The target is a type II toxin-antitoxin system MqsR family toxin from an unclassified Variovorax, possibly a single domain of it. Its binding site is mostly helical, with nonpolar side chains lying among charged ones.

Target sequence: MLRLGRISFKPDDSAMEKSKPRWSLSVVRALAVEGRWAVSHSALAGAARLGLDAAGLLRLVMALGSADFHRSMNRAADRRSWQDVYRTAGATGCVELKLSAQAELLIASCQACRP

Starting design, a 94-residue minibinder: SKRRKKILKKLMEVLDKIEKKGPSPSDFAEAFDLINDLIKNPNSPEDRPFLMQLFDILVAIALNKNMDKEERRKMIKEMKKILKKLLKEEEASQ

In silico complex, binder last:
Amino acid sequence: MLRLGRISFKPDDSAMEKSKPRWSLSVVRALAVEGRWAVSHSALAGAARLGLDAAGLLRLVMALGSADFHRSMNRAADRRSWQDVYRTAGATGCVELKLSAQAELLIASCQACRP
Amino acid sequence: SKRRKKILKKLMEVLDKIEKKGPSPSDFAEAFDLINDLIKNPNSPEDRPFLMQLFDILVAIALNKNMDKEERRKMIKEMKKILKKLLKEEEASQ
Repeated sequence: MLRLGRISFKPDDSAMEKSKPRWSLSVVRALAVEGRWAVSHSALAGAARLGLDAAGLLRLVMALGSADFHRSMNRAADRRSWQDVYRTAGATGCVELKLSAQAELLIASCQACRP
Repeated sequence: SKRRKKILKKLMEVLDKIEKKGPSPSDFAEAFDLINDLIKNPNSPEDRPFLMQLFDILVAIALNKNMDKEERRKMIKEMKKILKKLLKEEEASQ
């Protein structure tokens, strides 16, 4: 990498984004403990299909470890729509969670892991 | 193992901090990291119910804002009982 400031470009970042979450789990859990969290309507619907309510979702978040990290992704090019993706064991199998913690913890998605 | 024993002792220390100084997000985060490590690296399947009990108690303490100080101390003492049992078993299996 050249020492010309910030020259790295977005197209080559996907592999590096998988190795490190955008928010640490200590930050994520701290927000949950402080009551600064929300669950999206789509995450609640996905959780319900897996037999989980909002409390169950929060319990899964508290159980996350660094090894559960799958990748970070950005839904838009503006870098303000980052989500950390985790895959963890649930009661009915592998569960995929997407979360962000910009201002508050947002559990943005919950679904069965896809092949 | 030496690593598992170290984690159990560290968790005891963190629980002492929460009991004496009151809850803090960083102390809870450390406690969850330690318990989750133990659950994901079990010494035996017989430990799992006790580790899950520790996890459930910590969730109750960390997420219940209306818990008074005496109730929290009682629940931490129960966690310490479980930890002492696990430490005794770890030392016996050396």

All structures and binding effects here, however plausible, are computed rather than measured. Mutations are always in the binder, and each mutant is built on and compared with the reference, the best design so far.

Would p.Ala29Val/p.Leu63Phe bind better or worse than the starting design? Ala29 in helix 2 rests against target Ser26, and Leu63 in helix 3 against target Val33 and Leu58.

Prediction: Better, so this becomes the reference. Val29 adds target Arg29 and Ala30 to its contacts, and Phe63 adds target Ala32 and Met62, although binder Phe32 loses touch with target Arg29. The larger nonpolar side chains probably fill the interface more fully, but neither can be credited alone.

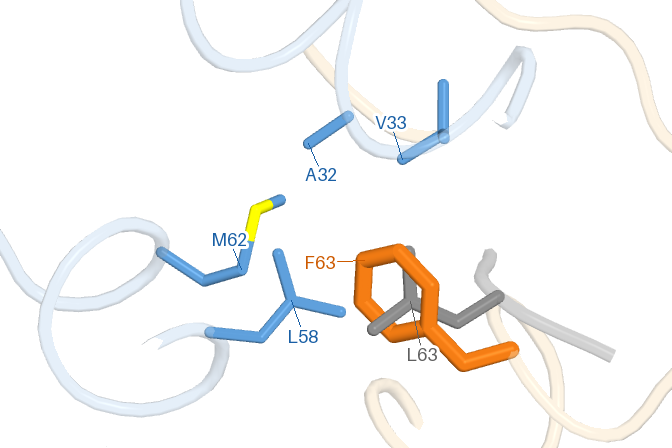
p.Leu63Phe beside target Ala32, Val33, Leu58 and Met62, with the old side chain gray, the new one orange and target residues blue. Only one of the repeated predictions is pictured each time, with dashes for its possible hydrogen bonds; only those that persist from model to model count as bonds in the text.

Should I prioritize p.Ala62Val/p.Phe63Val? In helix 3, Ala62 grazes target Val33, while Phe63 lies against target Ala32, Val33, Leu58 and Met62.

Prediction: No; binding falls. Val62 settles against target Val33, but Val63 trades the ring's contacts for target Ala55. Elsewhere, binder Val29 leaves target Ser26, binder Val59 meets target Arg59, and binder Lys65 hydrogen-bonds to the backbone of target Gly35. These gains apparently cannot replace the ring's packing.

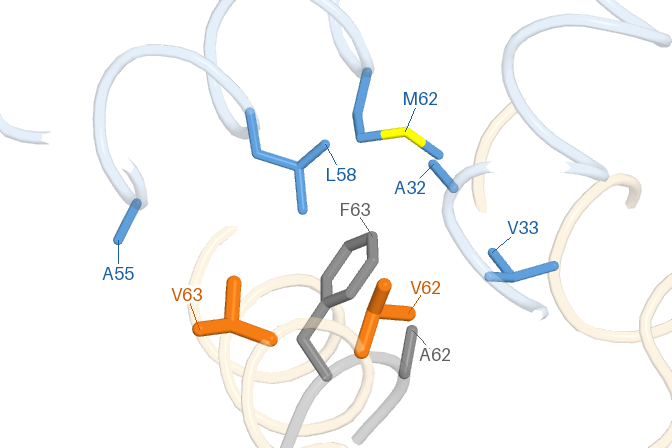
p.Ala62Val/p.Phe63Val with target Ala32, Val33, Ala55, Leu58 and Met62.

Can you tell me whether p.Ile39Arg damages the interface? Ile39, in helix 2, has no lasting contact with the target.

Prediction: No, it likely benefits binding, and the reference takes on Arg39. The long, positively charged side chain only brushes target Ala63, too little to explain the gain.

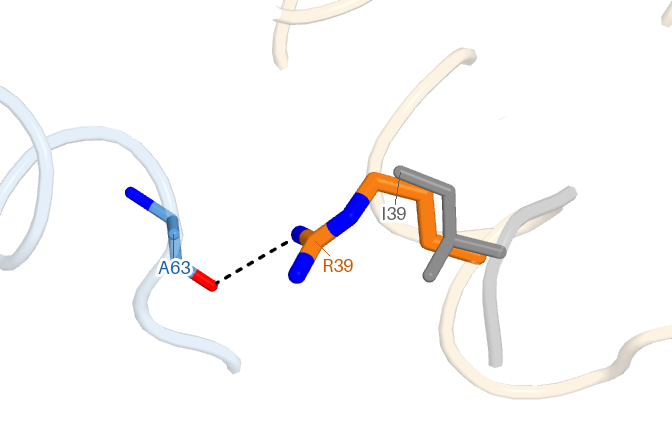
p.Ile39Arg near target Ala63.

What is the expected outcome of p.Pro25Val/p.Asp27Thr/p.Met75Lys? Pro25 in helix 2 touches target Glu34. Neither nearby Asp27 nor Met75 in helix 4 engages the target.

Prediction: Probably improved binding, and all three mutations carry forward. Val25 covers target Ala30 and Val33 as well as Glu34, while Thr27 and Lys75 stay clear. Broader nonpolar packing by valine is a plausible cause, though it is not tested separately.

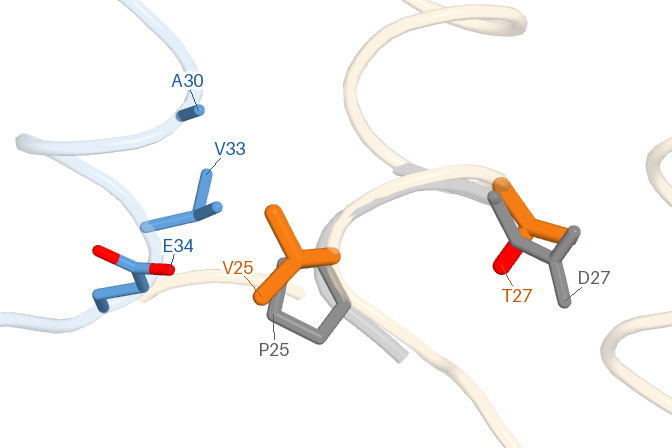
p.Pro25Val and p.Asp27Thr with target Ala30, Val33 and Glu34.

What does p.Arg39Gln do to binding? Arg39 just reaches target Ala63.

Prediction: It weakens binding. Gln39 makes no steady contact. Binder Asn36 stops packing against target Ala63 and shifts its hydrogen bonding from the backbone of target Met62 to that of Ala63 and Leu64. Since arginine outperforms both isoleucine and glutamine, its charge or length may matter.

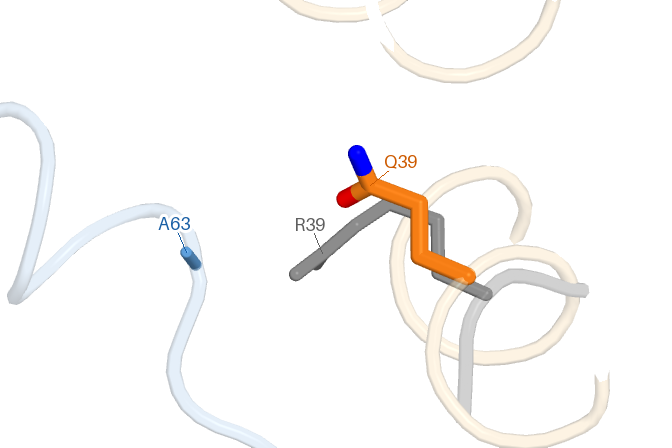
p.Arg39Gln near target Ala63.

Good or bad for binding: p.Phe55Val? Phe55, in helix 3, spans target Arg59, Met62 and Ala63.

Prediction: Bad, by a wide margin. Val55 keeps only target Ala63, although binder Val59 now meets target Met62. Valine is probably too short to replace a ring that can lie along methionine and the hydrocarbon stem of arginine.

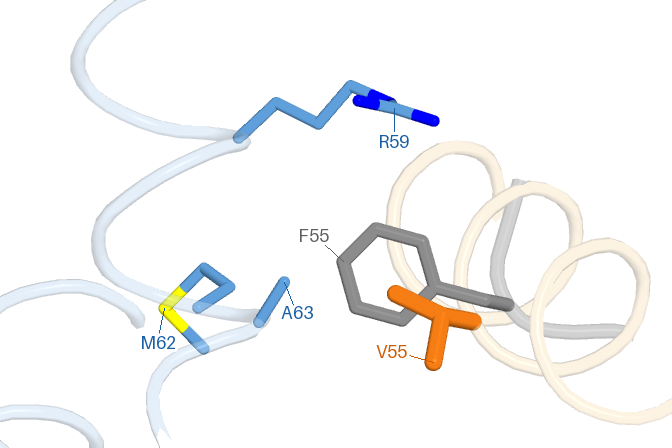
p.Phe55Val with target Arg59, Met62 and Ala63.

Would p.Val29Phe/p.Ala62Trp bind better or worse than the reference? Val29 sits against target Ser26, Arg29 and Ala30, and Ala62 lightly touches target Val33.

Prediction: Far worse. The mutant cannot be placed reliably on the target, so its contacts are unknown. One or both bulky rings may crowd the space between the proteins.

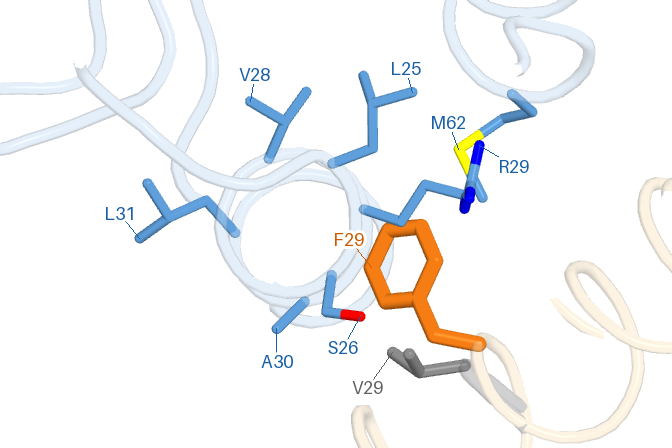
p.Val29Phe laid onto the reference's pose, near target Ser26, Arg29, Ala30 and Met62.

Should I prioritize p.Gln94Ser? Gln94 ends the chain and does not engage the target.

Prediction: No particular reason; binding is essentially unchanged, and the reference stays. Ser94 is likewise a polar residue away from the interface.

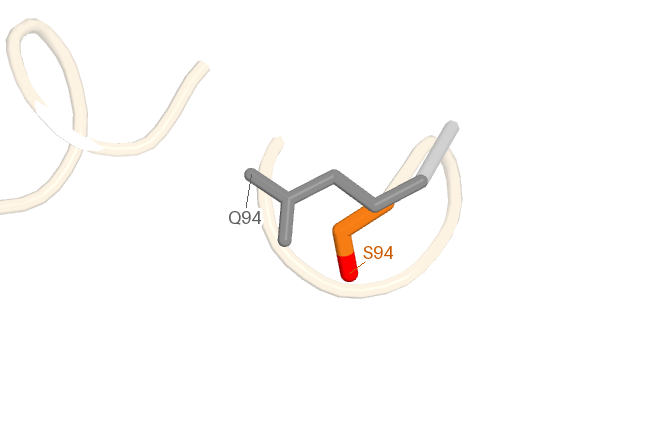
p.Gln94Ser, with no target residue close enough to draw.

Does p.Arg4Lys/p.Lys74Glu damage the interface? Arg4 in helix 1 and Lys74 in helix 4 both lack target contacts.

Prediction: No, binding likely holds. Neither replacement reaches the target, which may be why even a charge reversal is tolerated.

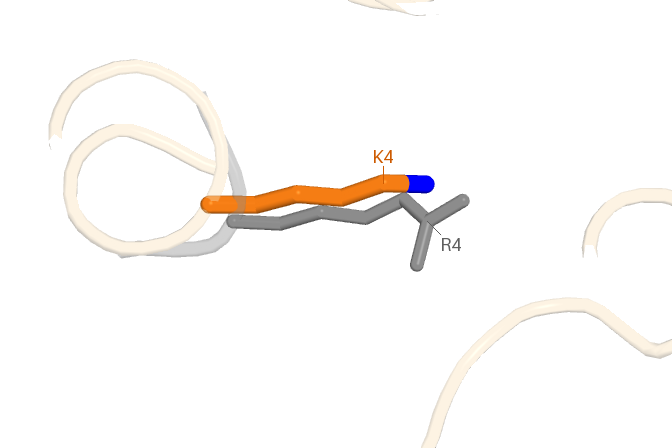
p.Arg4Lys, with no target residue in range.

What is the expected outcome of p.Phe28His/p.Phe32Asp/p.Phe55Met? In helix 2, Phe28 meets target Val33 and Phe32 meets target Arg29 and Met62. Phe55 covers target Arg59, Met62 and Ala63.

Prediction: Probably greatly diminished binding, with no dependable bound arrangement. Removing these rings together likely strips away much of the nonpolar surface, and aspartate would be costly to bury beside methionine. The individual effects cannot be separated.

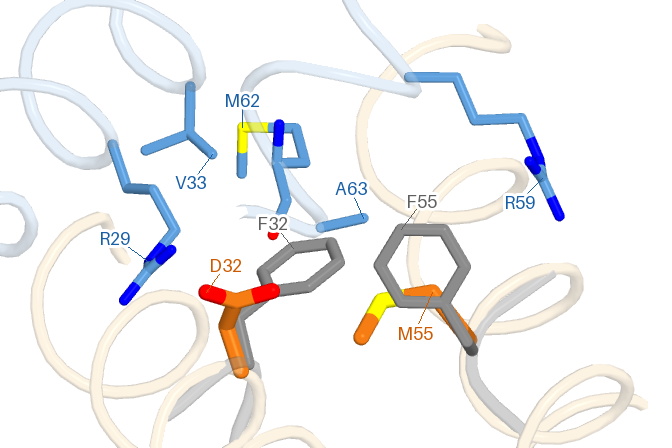
p.Phe32Asp and p.Phe55Met laid onto the reference's pose, with target Arg29, Val33, Arg59, Met62 and Ala63.

What does p.Met52Gln do to binding? Met52, in helix 3, skims target Arg59.

Prediction: Nothing notable; binding holds steady. Gln52 makes the same glancing contact, suggesting that this edge position accepts polar and nonpolar side chains of similar length.

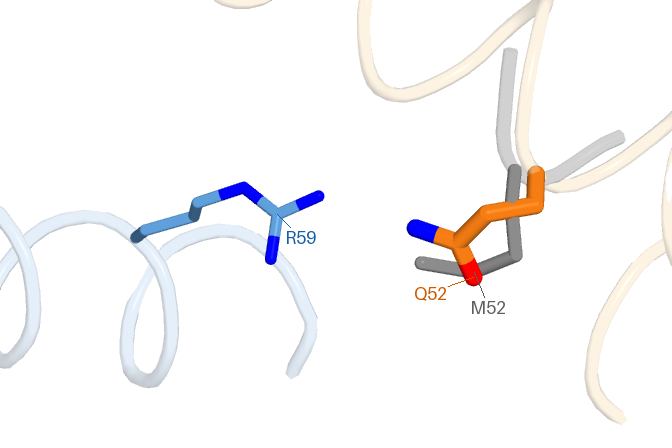
p.Met52Gln beside target Arg59.

Good or bad for binding: p.Phe28Leu/p.Leu54Ile/p.Ile57Leu? Phe28 leans on target Val33, while Leu54 and Ile57 in helix 3 have no target partners.

Prediction: Neither, so the reference stands. Leu28 still meets target Val33, and the other two remain out of contact. Position 28 apparently does not need a ring to cover that valine.

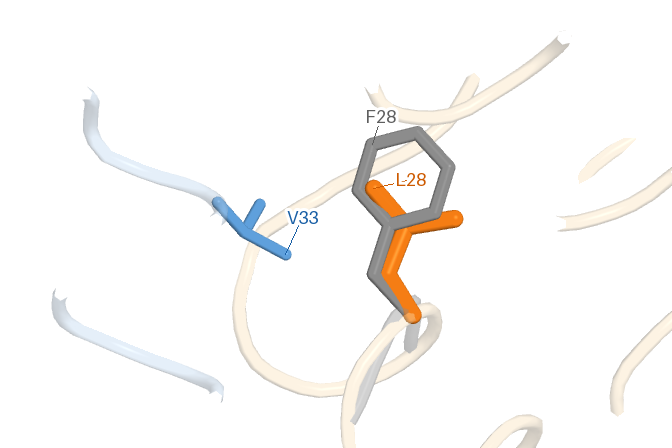
p.Phe28Leu beside target Val33.

Would p.Phe50Leu/p.Glu91Lys bind better or worse than the reference? Phe50 in helix 3 and Glu91 in helix 4 lie outside the interface.

Prediction: Neither; about the same. Leu50 and Lys91 gain no contacts, and this ring, with no target surface to cover, seems dispensable.

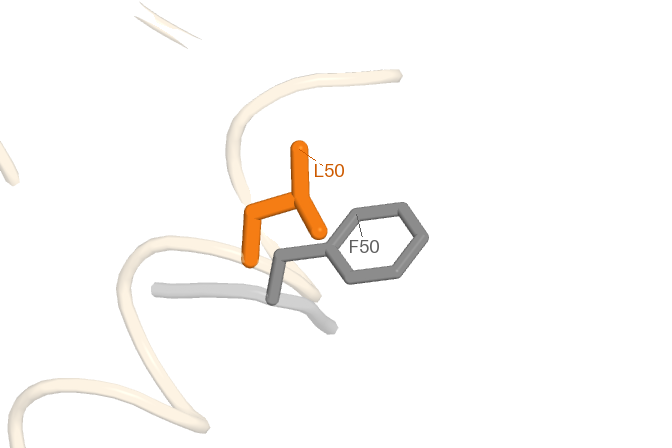
p.Phe50Leu, with no target residue nearby.

Should I prioritize p.Leu54Ile alone? Leu54 has no steady contact with the target.

Prediction: No particular reason; binding stays about level. Ile54 keeps the same size and nonpolar character and also misses the target.

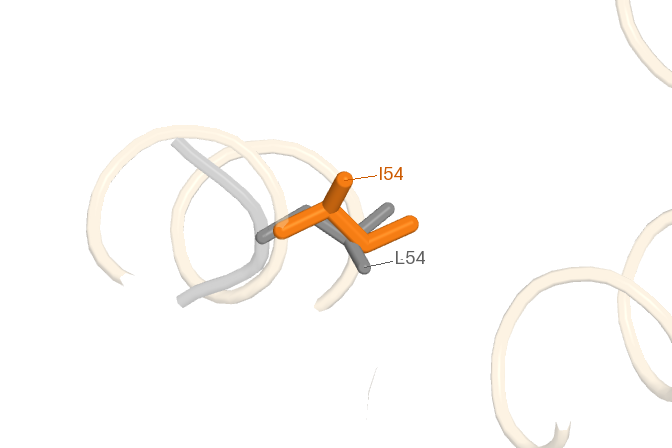
p.Leu54Ile, with no target residue close enough to show.

Can you tell me whether p.Leu34Arg damages the interface? Leu34 belongs to helix 2 but does not touch the target.

Prediction: No, binding likely holds. Arg34 finds no partner either, so added positive charge on this helix does not seem to help in itself.

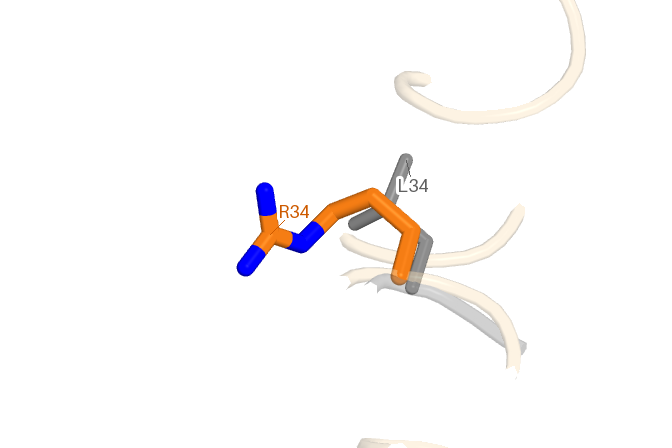
p.Leu34Arg, with no target residue in range.

What is the expected outcome of p.Pro45Glu/p.Leu54Ile? Both positions are in helix 3, and neither contacts the target.

Prediction: Probably unchanged binding. Glu45 and Ile54 remain off the interface, presumably leaving its packing intact.

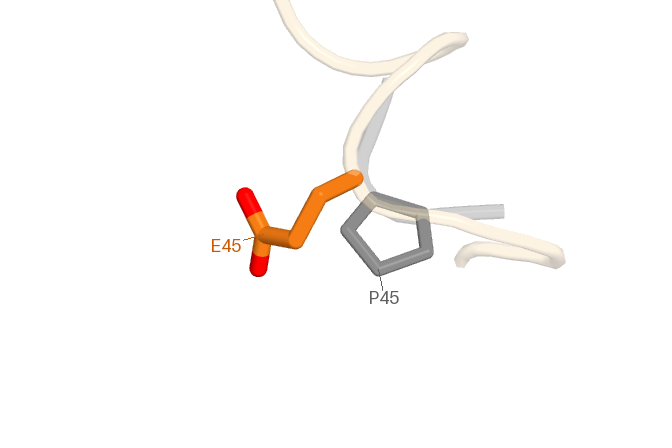
p.Pro45Glu, with no target residue nearby.

What does p.Phe28Gln/p.Ala62Gly/p.Phe63Arg do to binding? Phe28 and, faintly, Ala62 touch target Val33, while Phe63 covers target Ala32, Val33, Leu58 and Met62.

Prediction: It weakens binding sharply, and no trustworthy complex emerges. Polar and charged groups probably suit this nonpolar patch poorly, and glycine may loosen the helix, but no single mutation can be blamed.

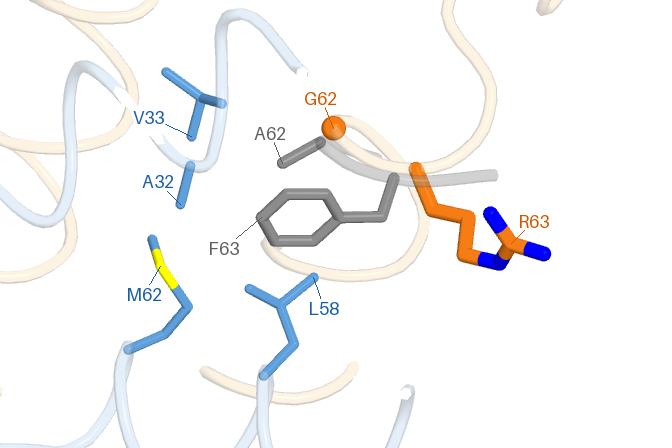
p.Ala62Gly and p.Phe63Arg laid onto the reference's pose, with target Ala32, Val33, Leu58 and Met62.

The best design overall carries p.Pro25Val/p.Asp27Thr/p.Ala29Val/p.Ile39Arg/p.Leu63Phe/p.Met75Lys. It is predicted to bind far better than the starting design, with a confidently modelled interface.

Final sequence: SKRRKKILKKLMEVLDKIEKKGPSVSTFVEAFDLINDLRKNPNSPEDRPFLMQLFDILVAIAFNKNMDKEERRKKIKEMKKILKKLLKEEEASQ

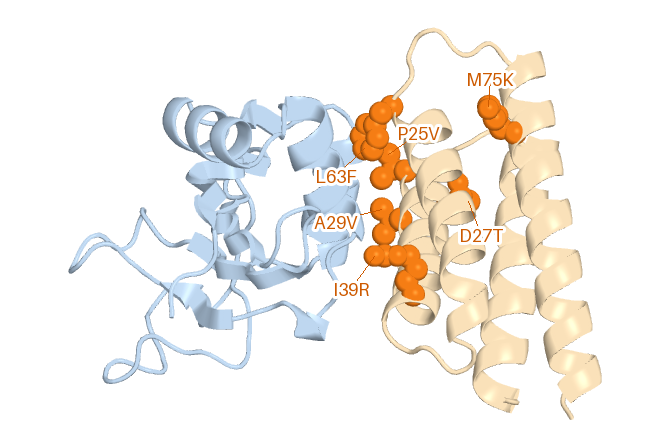
The final complex, with the target pale blue, the binder pale orange and side chains that differ from the start as orange spheres.

The predictions favor a nonpolar face on binder helices 2 and 3. They prefer phenylalanine at 55, over target Arg59, Met62 and Ala63, and at 63, over target Ala32, Val33, Leu58 and Met62, though the evidence for 63 comes from combined mutations. Binder Phe32 also covers target Met62, while position 28 accepts phenylalanine or leucine against target Val33. Compact valines at 25 and 29 suit the surface around target Ala30.

Polar contacts, none mutated here, border this face. Binder Asp33, Asp56 and Lys40 form salt bridges with target Arg29, Arg59 and Asp68, respectively. Binder Asp33 also hydrogen-bonds to target Ser26, and binder Asn36 to the backbone of target Met62. Arginine is favored at binder position 39, for reasons the contacts leave unclear.

The predictions argue against shrinking binder Phe55 or Phe63 to valine, placing bulky rings at 29 and 62 together, or replacing several interface rings with polar or charged residues. Away from the site, most substitutions tried make little predicted difference.